# Substitutions in a minibinder against a DUF2524 family protein

The starting design is a 74-residue minibinder that lays its first and third helices along a helical stretch of its target, a DUF2524 family protein from Bacillus timonensis. All structures here are computed, and every verdict on binding comes from a prediction, not a measurement.

Target sequence: MDKDPQLKEFLEQQIQWCKSQDHILEEIDIKLYEMKRIAEYALEHEFNSEKAKKLNGQLNELINEVHCLEKQLRTIVH

Starting design: LLALIQATQRFQEEAHGLILDVGASEEEILRRLAALEARFEREVREAGVEDSEAVRELREIARRASNRVRRFLQ

Predicted structure:
């Protein structure tokens, strides 16, 4: 192995960062899919005020969770 | 190996961007995804890296990114 040990450690750290990013993207994808399902349901159905408020609350919580995950994603880059 | 890491990071970012593109049709998103996959495979070949655990992990990360786009379109 002619490679510098410090270079090997750096490359392994970069790979670990890719794996961490993959994990965060997977969580974001799951939440985006849930948001998509709520939006599709809302387009197909007519609801009273209480149902609409509940769906809006669920959507807002998912939006906040995605925002939190996106902050983690930016922190990991570099 | 660094070139492959950078290609993987680029692929992750661009594949995620396809999910965020609310104006595109499913057919267009799939076409763009296939183009990204082809580019990634070309970059892997051009990197000239030996098959190793690290290379297999990076390829798996790219595969997972591609699968996220496909699952979102279901």
């Amino acid at each position: 192995m002619d490679k510098d040990p410090q270079l090997k450690e750096f490359l392994e750290q970069q790979i670990q960062w890719c794996k961490s990013q993959d994990h965060i993207l997977e969580e974001i994808d799951i939440k985006l899919y849930e948001m998509k399902r709520i939006a599709e349901y809302a387009l197909e159905h007519e609801f009273n005020s209480e149902k609409a408020k509940k769906l809006n609350g669920q959507l807002n919580e998912l939006i906040n969770e995605v925002h939190c995950l996106e902050k983690q994603l930016r922190t990991i880059v570099h | 190996l660094l070139a492959l890491i950078q290609a993987t990071q680029r692929f992750q970012e661009e594949a995620h961007g396809l999910i965020l593109d609310v104006g595109a049709s499913e057919e267009e998103i799939l076409r763009r995804l296939a183009a990204l996959e082809a580019r990634f495979e070309r970059e892997v070949r051009e990197a000239g890296v030996e098959d190793s655990e690290a290379v297999r992990e990076l390829r798996e990360i790219a595969r997972r990114a591609s699968n996220r786009v496909r699952r979102f379109l279901q």

At one end of the site, binder L1, L2, I5, L58 and I61 cover a patch around target L11, I15 and C18, and binder E57 pairs with target K19. Midway, binder Q12 and H16 meet target Q21 and L25, while binder R64, R68 and R71 face an acidic strip formed by target D22, E26 and D29. At the far end, binder F72 rests on target L32.

Each variant is made from the incumbent, the best design so far, and its substitutions are kept only if it takes over.

## 1. Position 73

L to V at position 73 leaves the modelled interface about the same. Both side chains only graze target K36, so there is probably little to lose by shortening this one.

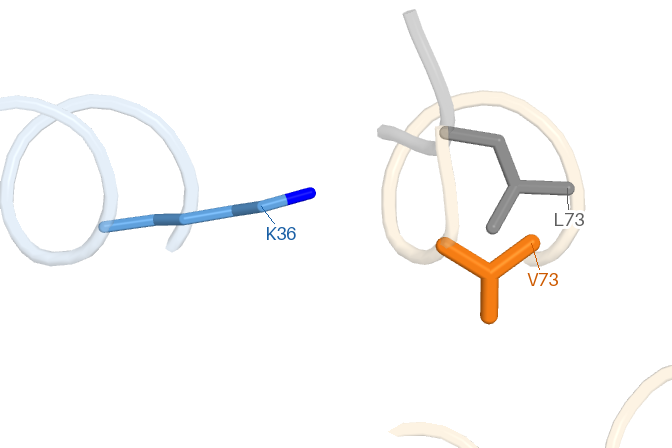
L to V at position 73 beside target K36, with the old side chain gray, the new one orange and target residues blue. Here and below, any dashes link polar atoms that lie close in one sampled model; only those that persist from model to model count as bonds in the text.

## 2. Position 71

R to H at position 71 is predicted to stabilize the complex, and the variant becomes the incumbent. Arginine forms salt bridges with target E26 and D29; histidine instead hydrogen-bonds to D29 and lies against target Y33. Binder R64 and R68 already pair with E26, which may make this charge dispensable.

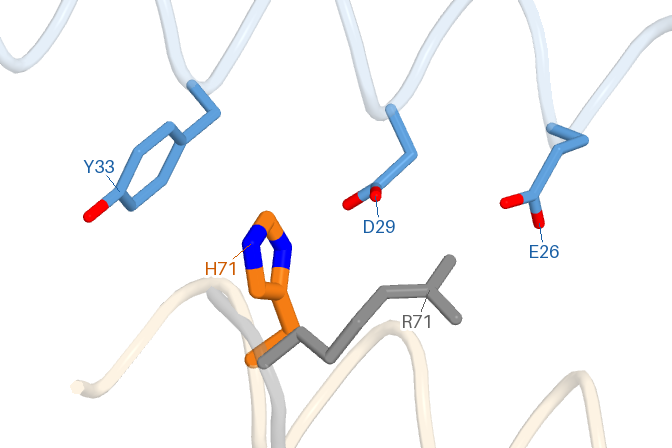
R to H at position 71, with target E26, D29 and Y33.

## 3. Position 9

With Q to N at position 9, predicted binding hardly moves. Glutamine hydrogen-bonds to target Q14 and touches W17 and C18, whereas the shorter asparagine keeps only W17. Binder I5 also leaves target L11. These lost contacts seem to matter little.

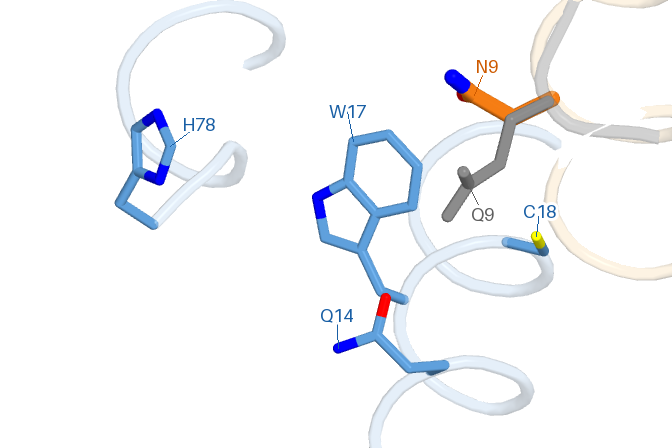
Q to N at position 9, with target Q14, W17 and C18.

## 4. Positions 16 and 58

H to Y at position 16, together with L to A at position 58, makes the modelled interaction much weaker. Tyrosine keeps histidine's packing against target L25 and I28 and adds a hydrogen bond to target E70. Alanine loses leucine's contact with target C18, and binder I61 slips off target K19 and D22. A gap in the hydrophobic packing is a plausible cause, though the paired change cannot establish that.

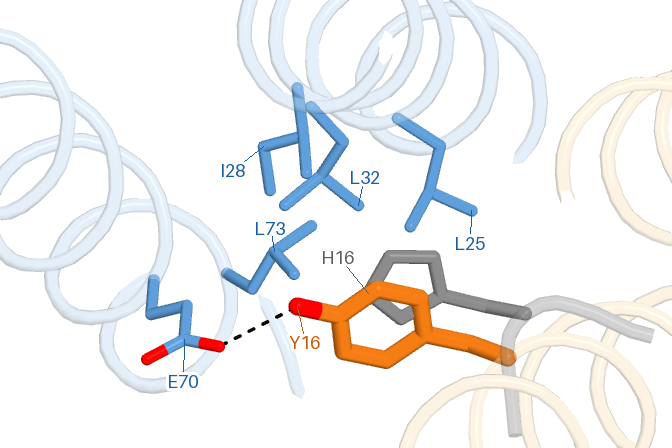
H to Y at position 16, with target L25, I28 and E70.

## 5. Position 68

After R to Y at position 68, the design is far less likely to bind, by the model. Arginine bridges target D22 and E26 and lies along L25 and D29. Tyrosine cannot be placed reliably, so its contacts are unknown, but removing a positive charge from the acidic strip is probably costly.

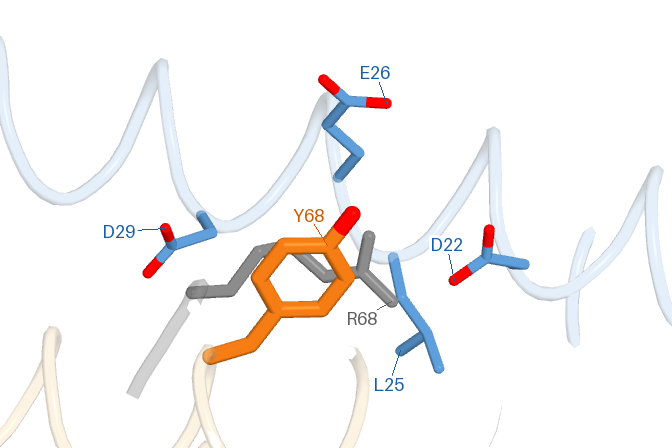
R to Y at position 68, with target D22, L25, E26 and D29.

## 6. Position 64

R to Y at position 64 is predicted to destabilize the complex. The ring still touches target D22 but, being neutral, cannot replace arginine's salt bridges to D22 and E26. Binder H71 also loses its hydrogen bond to target D29. Charge appears to count here too.

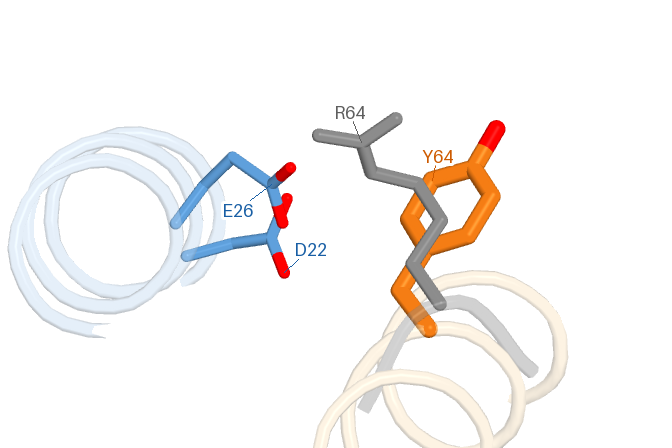
R to Y at position 64, with target D22 and E26.

## 7. Position 12

With Q to M at position 12, the modelled interface improves, giving a new incumbent. Glutamine's hydrogen bond to the backbone of target C18 gives way to packing across C18, Q21, D22 and L25. A flexible nonpolar chain may suit this spot because even polar neighbors offer carbon atoms to lean on. Target D29 also gains contacts with binder H16, I19 and R68, while losing its hydrogen bond to H71.

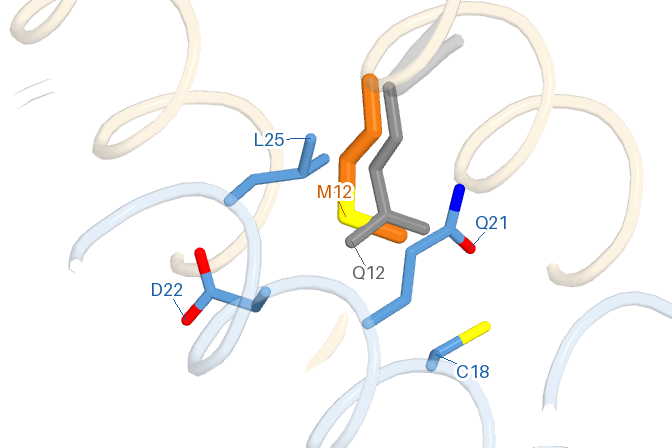
Q to M at position 12, with target C18, Q21, D22 and L25.

## 8. Positions 16 and 61

Combining H to F at position 16 with I to P at position 61 makes the modelled interface deteriorate sharply. Phenylalanine meets target L25, I28 and D29 but cannot make histidine's hydrogen bond to D29. Proline retains target D22 and loses isoleucine's contacts with C18 and K19. Lacking a backbone amide hydrogen, it may also distort the third helix, although the two substitutions' effects are not separated.

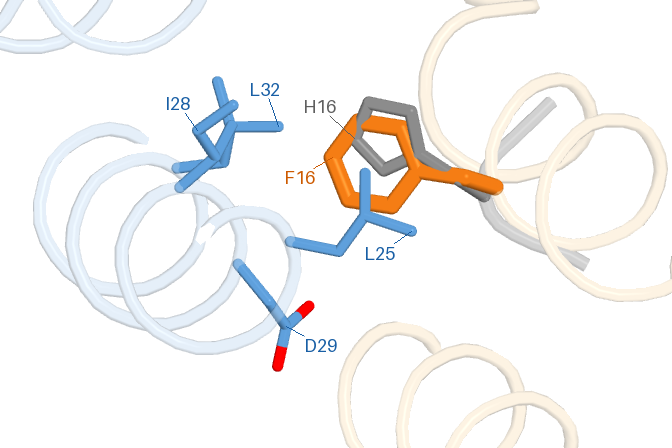
H to F at position 16, with target L25, I28 and D29.

## 9. Positions 1 and 2

L to M at position 1 and L to N at position 2 together strengthen the modelled interaction, and both enter the incumbent. Methionine sits on target L11 as leucine does, while asparagine gives up packing there and only brushes target L11 and Q14. Binder H71 leaves target Y33. The contacts do not explain the gain, and neither substitution can be credited alone.

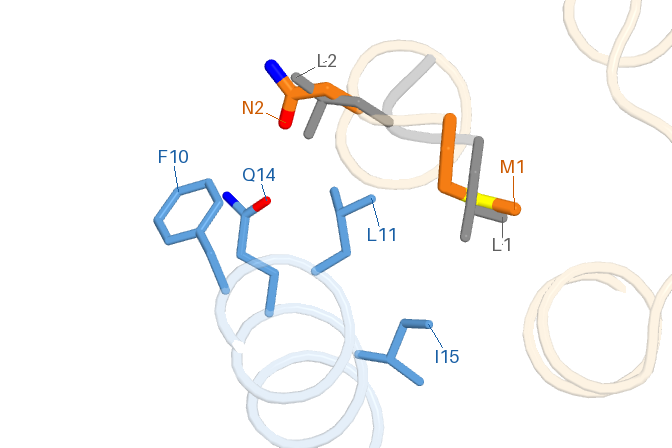
L to M at position 1 and L to N at position 2, with target F10, L11, Q14 and I15.

## 10. Position 68

R to H at position 68 is predicted to destabilize the complex severely. Histidine touches target E26 and hydrogen-bonds to D29, but the salt bridges to D22, E26 and D29 vanish, along with the packing against L25. Like tyrosine, this mostly neutral ring seems a poor replacement for a long, charged chain.

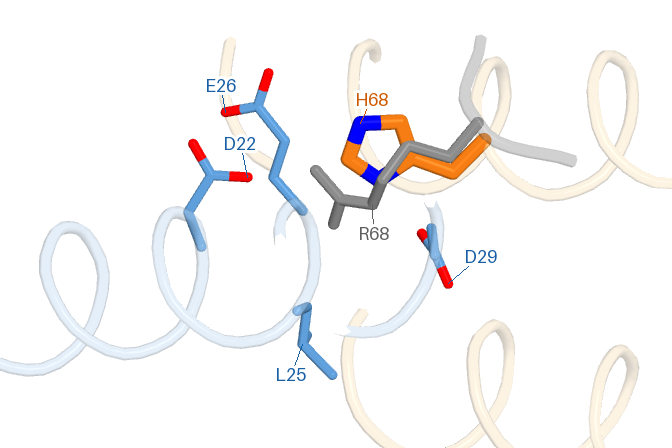
R to H at position 68, with target D22, L25, E26 and D29.

## 11. Position 12

M to L at position 12 leaves the design about as likely to bind, by the model. Leucine keeps the contacts with target Q21, D22 and L25 and misses C18. Methionine stays, but nonpolar character looks more important than exact shape.

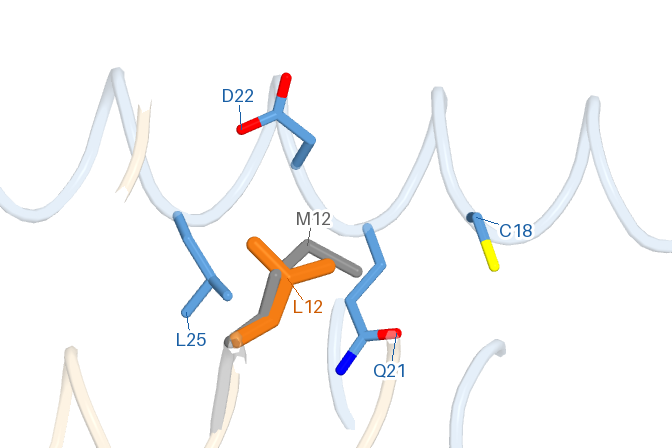
M to L at position 12, with target C18, Q21, D22 and L25.

## 12. Position 61

With I to W at position 61, the modelled interaction gets weaker. Tryptophan keeps isoleucine's contacts with target C18, K19 and D22 and adds I15. Binder I5 and H71 gain contacts too, but binder M12 leaves target C18, and binder H16 and I19 lose their hold on target D29. The bulky ring may shift how the helices sit.

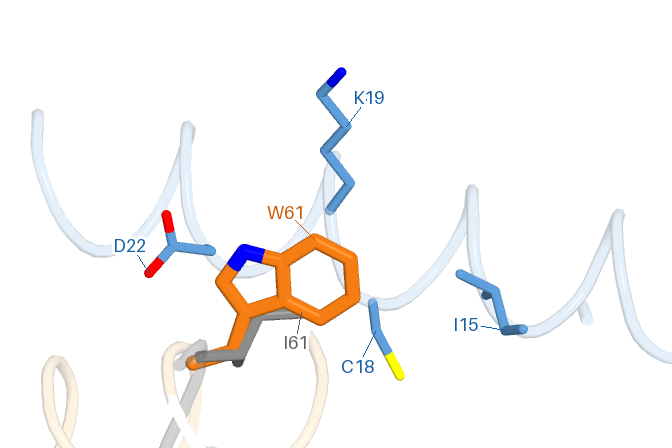
I to W at position 61, with target I15, C18, K19 and D22.

## 13. Position 2

N to Y at position 2 makes little difference to the predicted stability of the complex. Where asparagine only skims the surface, tyrosine lies against target F10, L11 and Q14, and binder I5 regains target L11. Extra packing at this edge apparently adds little.

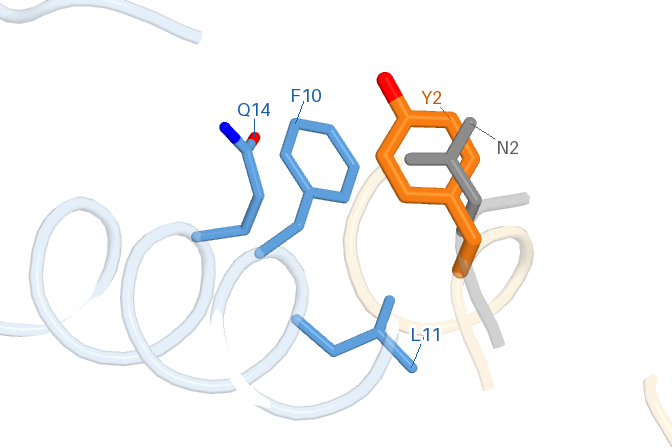
N to Y at position 2, with target F10, L11 and Q14.

## 14. Positions 16 and 72

Under H to Y at position 16 plus F to L at position 72, the modelled interface holds steady. Tyrosine trades a hydrogen bond to target D29 for one to target E70. Leucine keeps target L32 and Y33 but loses K36, which gains a backbone hydrogen bond with binder Q74. Gains and losses may cancel. Tyrosine being tolerated here also points toward the alanine as the trouble in variant 4.

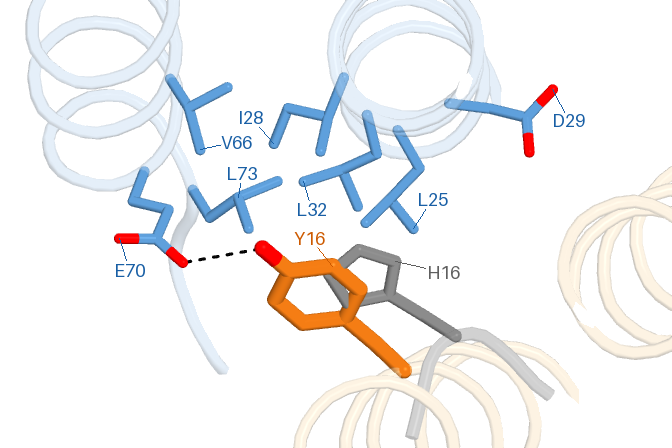
H to Y at position 16, with target L25, I28, D29 and E70.

## 15. Position 12

M to R at position 12 makes binding much less likely, by the model. Arginine hydrogen-bonds to the backbone of target C18 and touches Q21 and L25, but lacks methionine's packing against C18 and D22. Target D29 loses interactions with binder H16, I19 and R68. Despite the nearby acids, partly burying a charge here is probably expensive.

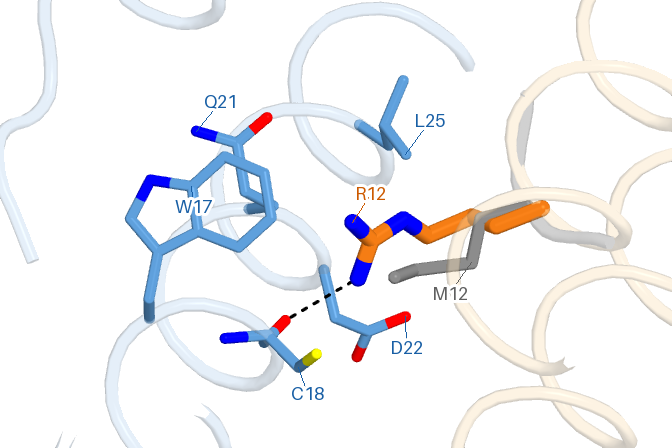
M to R at position 12, with target C18, Q21, D22 and L25.

## 16. Position 16

After H to R at position 16, the modelled interface deteriorates. Arginine stays on target L25 and forms a salt bridge with target E70, but gives up I28 and the hydrogen bond to D29. Binder I19 also leaves D29, and binder R68 loses its salt bridge there. The new ion pair seems too little to repay these losses.

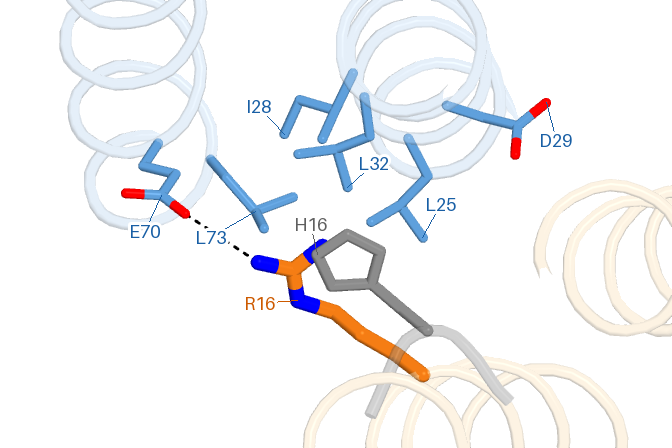
H to R at position 16, with target L25, I28, D29 and E70.

## 17. Positions 13 and 64

E to L at position 13 with R to V at position 64 greatly weakens the modelled interaction. Glutamate only grazes target Q21, and leucine finds no lasting partner. Valine scarcely reaches target D22 and loses arginine's salt bridges to D22 and E26. That loss is the likelier cause, in line with variant 6, though position 13 may contribute.

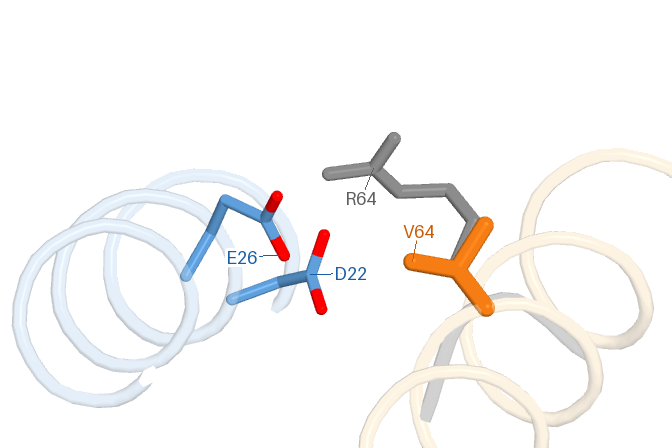
R to V at position 64, with target D22 and E26.

## What this target wants from a binder

The best design overall is variant 9, which carries L to M at position 1, L to N at position 2, Q to M at position 12 and R to H at position 71. Its interface is modelled with confidence, and it is predicted to be far more likely to bind than the start.

Final design: MNALIQATQRFMEEAHGLILDVGASEEEILRRLAALEARFEREVREAGVEDSEAVRELREIARRASNRVRHFLQ

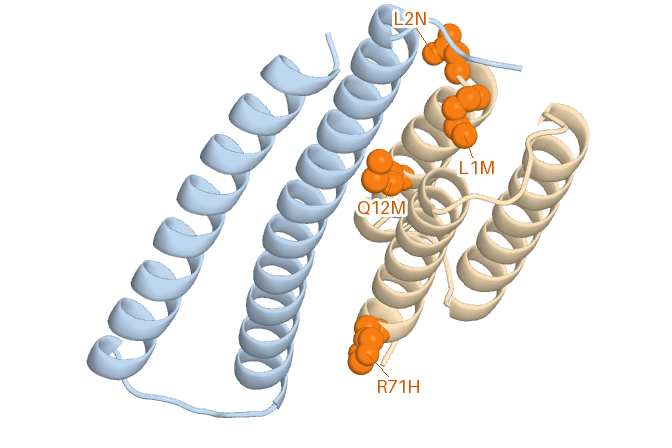
The final complex, with the target pale blue, the binder pale orange and side chains that differ from the start as orange spheres.

The predictions favor long, positively charged side chains facing target D22, E26 and D29: arginine at binder position 68 above all, and at 64. They do not favor arginine everywhere, since histidine does better at binder positions 16 and 71, and position 12 prefers a nonpolar methionine or leucine against target Q21, D22 and L25.

Around target C18, the predictions favor keeping the medium-sized aliphatic residues, binder L58 and I61. They argue against tryptophan at 61 and, from paired substitutions only, against proline at 61 or alanine at 58. Binder positions 2, 9 and 73 tolerate the single substitutions tried, so the modelled interface appears to rest mainly on well-fitted nonpolar packing beside the central salt bridges.